Q: The target is the bacterial type II toxin-antitoxin system HicB family antitoxin: MNAALYPARIWREGGVYYVQFLDLENGFTFGNTLLEAQDMAADVLSALLASCIEHGAPIPEPSSRKGKDIYLIAPDAKVQAALLLRTARASRSQGEVAEAMGTTWQAYQKIEQPDANTTLSKLQKAAKVLGKRLVIELR

The starting binder is a nanobody, numbered sequentially: DVQLVESGGGVVQPGGSLRLSCVASGYDGFMHRMGWYRQAPGKEREKVAHILLNGLTFYADSAKGRFTISRDESKNTVYLQMNSLRPEDTAAYYCRADSFASGVDYWGQGTLVTVSS

Predicted complex (target, then binder):
């Protein structure tokens, strides 16, 4: 997982735009315009991923599906950061990463929380310790 | 303006049951995540359970197996069925709703649950 972008099918039916994520069994929502449907897709995706992170539930991986009605949906930036850090950490403990960053275990644990409002400098440092480079995209 | 109104609290004997309700109003659309928190006297507020729009549920360890969160078909009302109640369940119970897109959390004013002999 390199960007936490999840494919969702978005289609129009009866004046409503419906959303179904390909990798989330119950990842469904809708909106009255395409833009609104994409916003609702990001919100429901964020709620699902944040809940998984908070409760230690398995996090579904995004597939590499393409198609006419397939949109790549990013979760909220705070949720995305938490997910990407957790994924990059893999089998290392939070304590090991915290030590490499020169911070406490508790401080590192907080930046992996989906509601954390972590500075760009801290994210860059964590990514570097994890052998990654932070890349920011506006889509 | 969004309002969350809880009801269903009361006094019950150990081993009893209560069903809490939370009605959301003043929101255009629906909230993707709603749930219940509680606060006992002298303690910090803690999560009890939450439910997502798609029906997935998540529980604190203290609630697993005894409490069930559910949502009505209109998606504006969330319930907490509390069974096998214990004195340590005594608390003010608060409904919460949040939106990740807006970053805004909404809270009800709470309903009291007392479990005592």
């Amino acid at each position: 997982m390199n960007a936490a972008l999840y494919p969702a099918r978005i289609w129009r039916e009866g004046g409503v735009y419906y959303v179904q994520f390909l990798d989330l069994e119950n990842g469904f929502t809708f909106g009255n315009t395409l833009l609104e449907a994409q916003d609702m897709a990001a919100d429901v995706l964020s709620a699902l991923l944040a809940s998984c992170i908070e409760h230690g539930a398995p996090i579904p991986e995004p597939s590499s599906r393409k198609g006419k009605d397939i949109y790549l949906i990013a979760p909220d930036a705070k949720v995305q950061a938490a997910l990407l850090l957790r994924t990059a950490r893999a089998s290392r403990s939070q304590g090991e990463v915290a030590e490499a960053m020169g911070t406490t275990w508790q401080a590192y644990q907080k930046i992996e929380q989906p509601d954390a409002n972590t500075t760009l400098s801290k994210l860059q440092k964590a990514a570097k310790v994890l052998g990654k480079r932070l890349v920011i995209e506006l889509r | 303006d969004v309002q969350l109104v809880e009801s269903g609290g009361g006094v019950v004997q150990p081993g009893g049951s209560l069903r809490l309700s939370c009605v959301a109003s003043g929101y255009d659309g629906f909230m993707h995540r709603m749930g219940w928190y509680r606060q006992a006297p002298g303690k910090e507020r803690e999560k009890v359970a939450h439910i997502l729009l798609n029906g997935l549920t998540f529980y604190a360890d203290s609630a697993k197996g005894r409490f069930t969160i559910s949502r009505d078909e209109s998606k504006n009302t969330v319930y907490l069925q509390m069974n096998s109640l214990r004195p340590e369940d005594t608390a003010a119970y608060y409904c919460r709703a949040d939106s990740f897109a807006s970053g805004v959390d909404y809270w009800g004013q709470g309903t009291l649950v007392t479990v005592s002999s």

A: Every structure and change in binding here is computed, not measured.

Q: Should binder substitution F58E go into affinity maturation?

A: No, it is predicted to undermine binding. In CDR2, F58 rests against target S51 and H55. Glutamate keeps only the H55 contact and sits near target E54, which probably repels it. The binder shifts, and its R33 loses a salt bridge to E54.

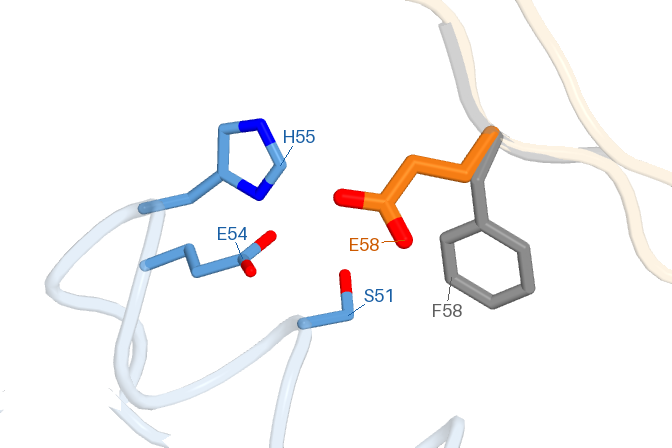
F58E near target S51, E54 and H55, with the old side chain overlaid in gray, the new in orange and target residues in blue. Only one of the repeated predictions is pictured each time, with dashes for its possible hydrogen bonds; the text goes by what most predictions agree on, which may be fewer bonds.

Q: I'm worried F30K, S99I and F100Y together might wreck binding. Should I be?

A: Yes, predicted binding worsens. In CDR1, lysine keeps target M40 but loses the ring of target F30. In CDR3, position 99 still only grazes target D43, while Y100 loses target A50 and gains packing against D43 and D76. No single substitution can be blamed.

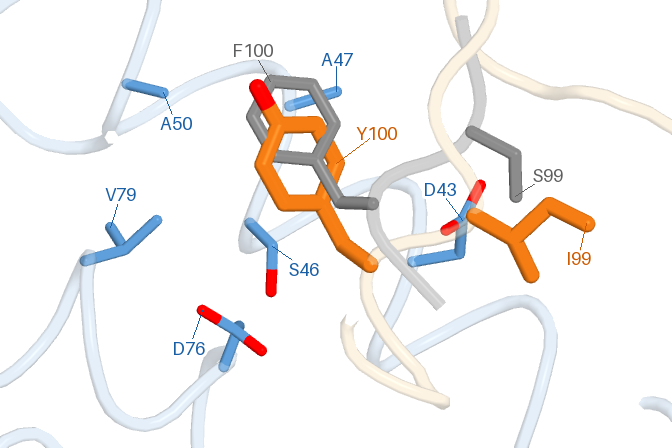
F100Y and S99I near target D43, A50 and D76.

Q: Is the effect of F30S, R33L and S99P positive, negative or null?

A: Strongly negative in the predictions, with no reliable bound structure. The mutant removes the binder's ring against target F30 and M40, and the arginine that bonds to target S51 and E54. Proline may also constrain CDR3.

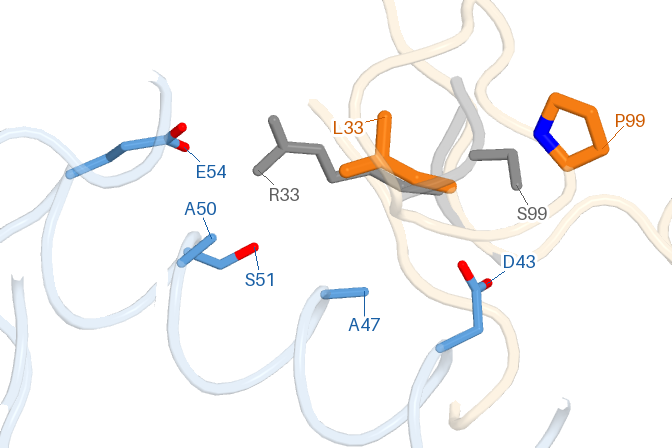
R33L and S99P laid onto the earlier pose, near target D43, S51 and E54.

Q: Is L53F worth synthesizing for tighter binding?

A: Likely so: predicted binding improves. In CDR2, leucine hardly reaches target T29, whereas phenylalanine settles against target F28. The larger ring plausibly buries more nonpolar surface on that strand. This mutant becomes the template, the design that further substitutions build on and are compared with.

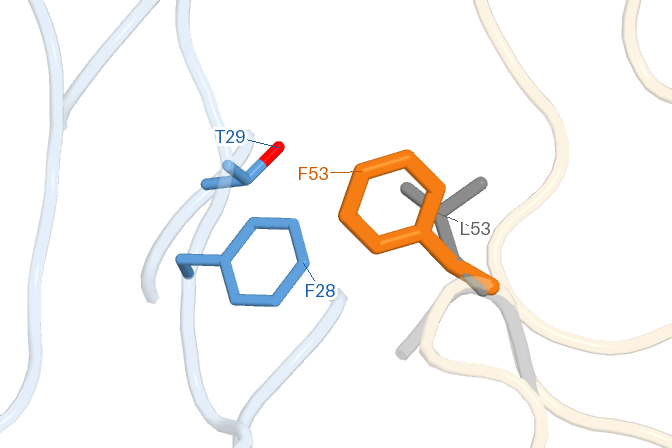
L53F beside target F28 and T29.

Q: Should R33Q, L52V and F53H go forward together?

A: No, modelled binding falls sharply. Glutamine trades arginine's bonds to target S51 and E54 for one to the D43 backbone. Valine loses leucine's close fit against target A47 and L48, and histidine leaves target F28 for T29 and M40. The binder shifts, and its new hydrogen bonds apparently cannot compensate.

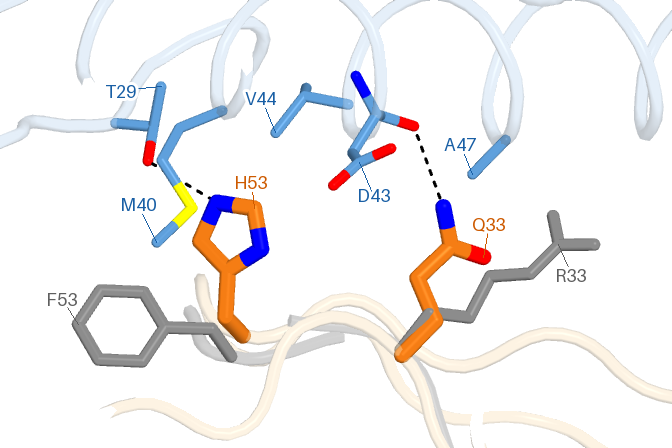
R33Q and F53H near target T29, M40 and D43, with the old binder overlaid.

Q: Should I worry about L56Y?

A: Yes, binding is predicted to be far worse. This CDR2 leucine brushes target N26 and L48, and tyrosine brushes only N26. So small a contact change doesn't explain the drop.

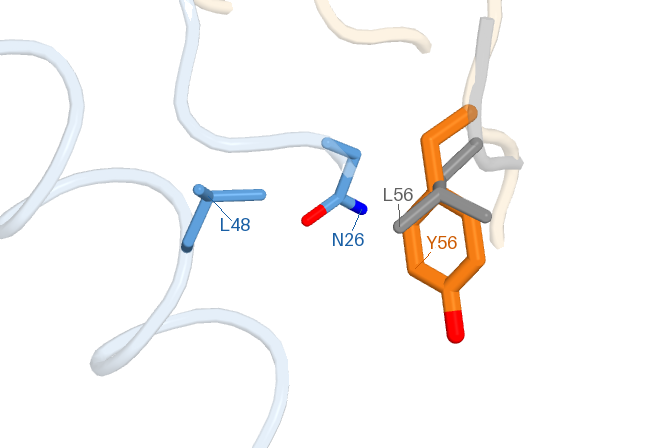
L56Y near target N26 and L48.

Q: Which way does F100H move affinity?

A: Steeply down, by prediction, leaving no dependable pose. Binder F100 lies against target helix residues D43, S46, A47 and A50, and reaches D76 and V79. Smaller, more polar histidine probably covers that patch poorly.

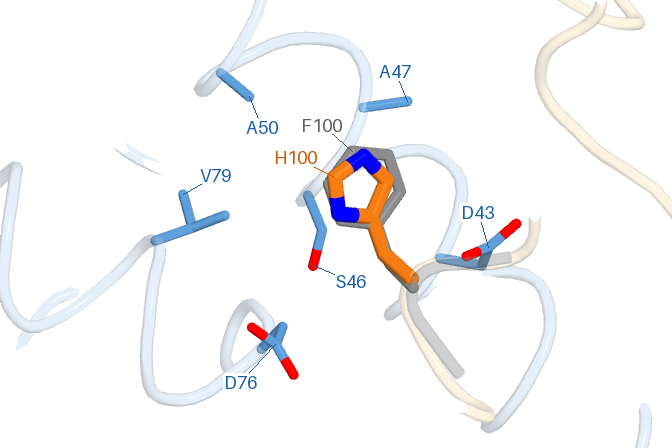
F100H among target S46, A47, A50 and V79.

Q: Is a mutant with R33L, F100Y and A101G worth making?

A: No, it is expected to bind far worse, and its placement is uncertain. It removes the charge that pairs with target E54, adds a hydroxyl to the CDR3 ring and deletes the methyl beside target D43. Any of these could contribute.

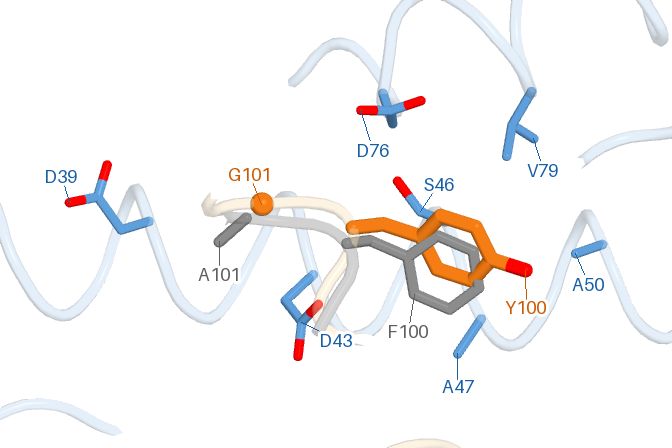
F100Y and A101G near target D39, D43 and A47.

Q: Do F53L, L56T and Y59F belong in affinity maturation?

A: No, together they weaken predicted binding. Binder F59 gains a backbone hydrogen bond to target H55, but L53 scarcely meets target F28 and T56 has no stable contact. Undoing L53F plausibly accounts for some of the loss.

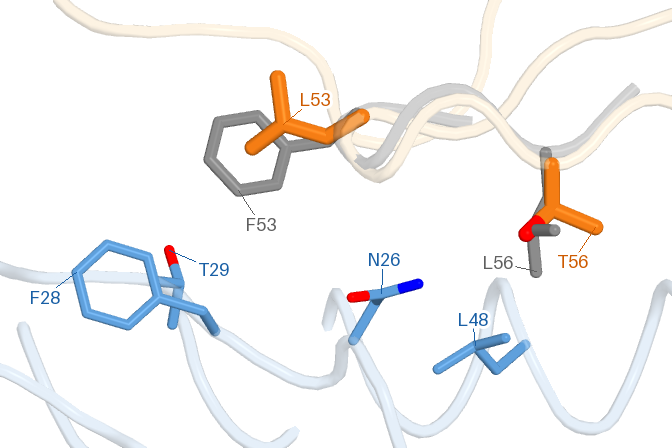
F53L and L56T near target N26, F28 and L48.

Q: I'm worried F100Q might ruin binding. Is that fair?

A: Yes, the predicted loss is large, and no trustworthy pose emerges. Like histidine, glutamine puts a polar group where phenylalanine covers target A47, A50 and V79, suggesting this patch prefers a nonpolar partner.

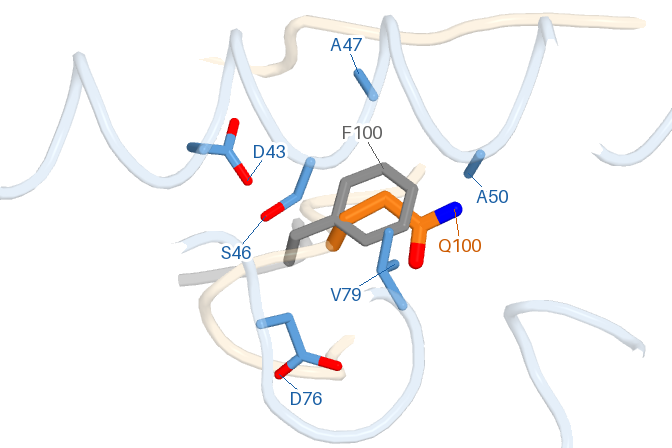
F100Q among target D43, A47, A50 and V79.

Q: Is the combined effect of H32N, N54S and Y59S positive, negative or null?

A: Positive, according to the predictions. In CDR1, N32 keeps the hydrogen bond to target D43 while giving up T29 and M40. In CDR2, S54 bonds to target N26 where asparagine bonded to its backbone, and the S59 backbone bonds to target H55. Binder S99 also gains a bond to D43, and F58 reaches target C52, though R33 loses target S51. Smaller side chains may let the loops seat better, but none can be credited from this mutant alone. All three join F53 in the template.

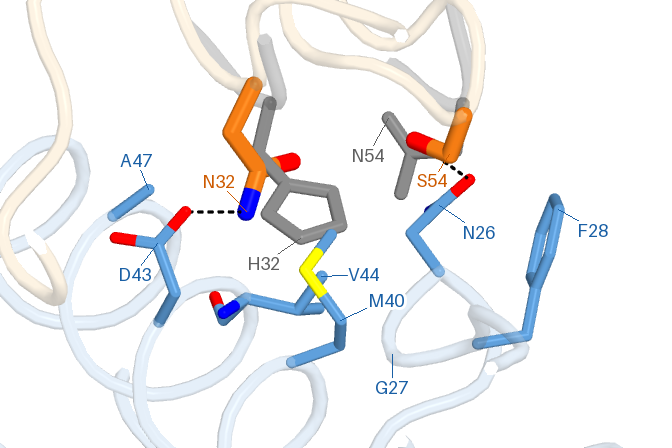
H32N and N54S near target N26, F28 and D43.

Q: Is N32L worth synthesizing?

A: No, computed binding is far worse, with no convincing bound arrangement. Leucine's side chain cannot replace asparagine's hydrogen bond to target D43, and probably makes a poor neighbour for that charge.

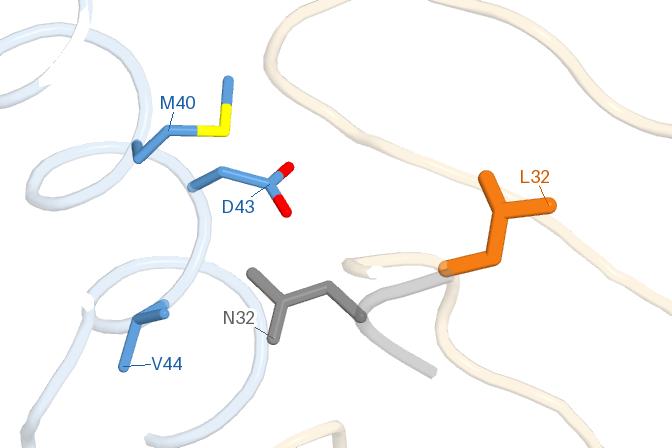
N32L near target M40, D43 and V44.

Q: Should the reversal S54N be included?

A: No, it greatly undermines predicted binding and leaves the pose unresolved. Serine fits against target N26 and F28, where the larger asparagine may now crowd the loop. Earlier templates accommodate asparagine, so the preference may depend on the accompanying substitutions.

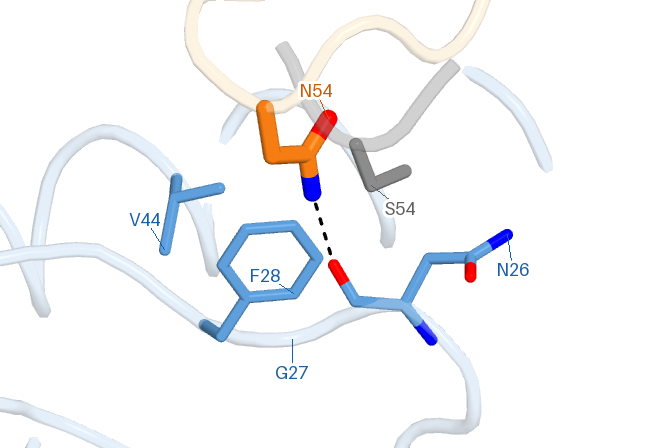
S54N beside target N26, G27 and F28.

Q: Is L52Y cause for concern?

A: Yes, binding is expected to suffer badly, and the mutant cannot be placed reliably. Binder L52 nestles against target L48, a nonpolar contact that may lack room for tyrosine.

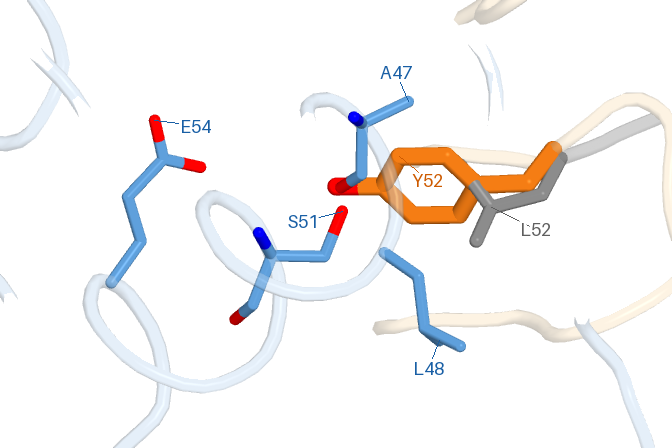
L52Y laid onto the earlier pose, near target A47, L48 and S51.

Q: Does L56F help, hurt or leave affinity alone?

A: It hurts greatly in the predictions. Phenylalanine keeps target N26 and adds L48, and CDR1 gains some contacts. However, binder R33 loses its salt bridge to target E54, and framework K47 its hydrogen bond to target H55. Since tyrosine also fares badly, a bulky ring may not suit this position.

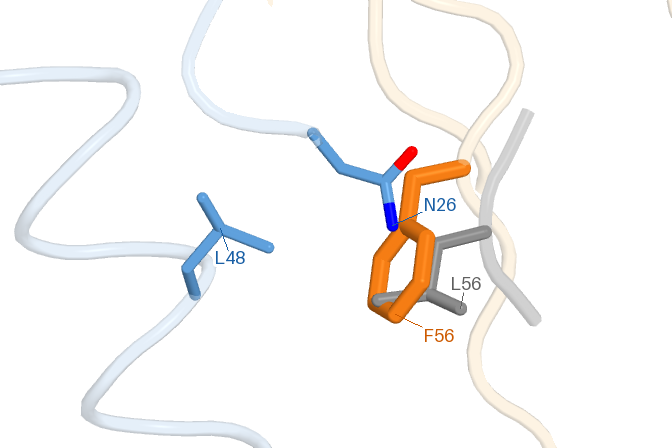
L56F near target N26 and L48.

Q: Which design comes out best overall?

A: The template carrying H32N, L53F, N54S and Y59S. It is predicted to bind far better than the start, with moderate confidence in its interface. Its sequence is: DVQLVESGGGVVQPGGSLRLSCVASGYDGFMNRMGWYRQAPGKEREKVAHILFSGLTFSADSAKGRFTISRDESKNTVYLQMNSLRPEDTAAYYCRADSFASGVDYWGQGTLVTVSS

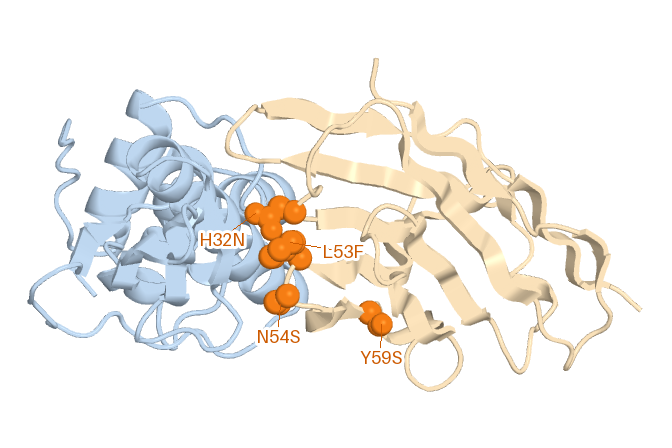
The final complex, with the target pale blue, the binder pale orange and the substituted side chains as orange spheres.

Q: What does this target want from a binder?

A: The predictions favor phenylalanine at binder position 100 against target A47, A50 and V79, at 53 against target F28, and at 58 against target S51, C52 and H55. Binder F30 also meets target F30, though its contribution is never isolated. Leucine suits binder positions 52 and 56.

Around this packing, they favor compact polar groups: binder N32 at target D43, which CDR3 also bonds to, and binder S54 at target N26. Positively charged R33 and K47 pair with target E54, and every mutant replacing R33 fares far worse, although each carries other changes.

They argue against polar replacements at binder position 100, negative charge at 58, leucine at 32, a return to asparagine at 54, and bulky rings at 52 or 56.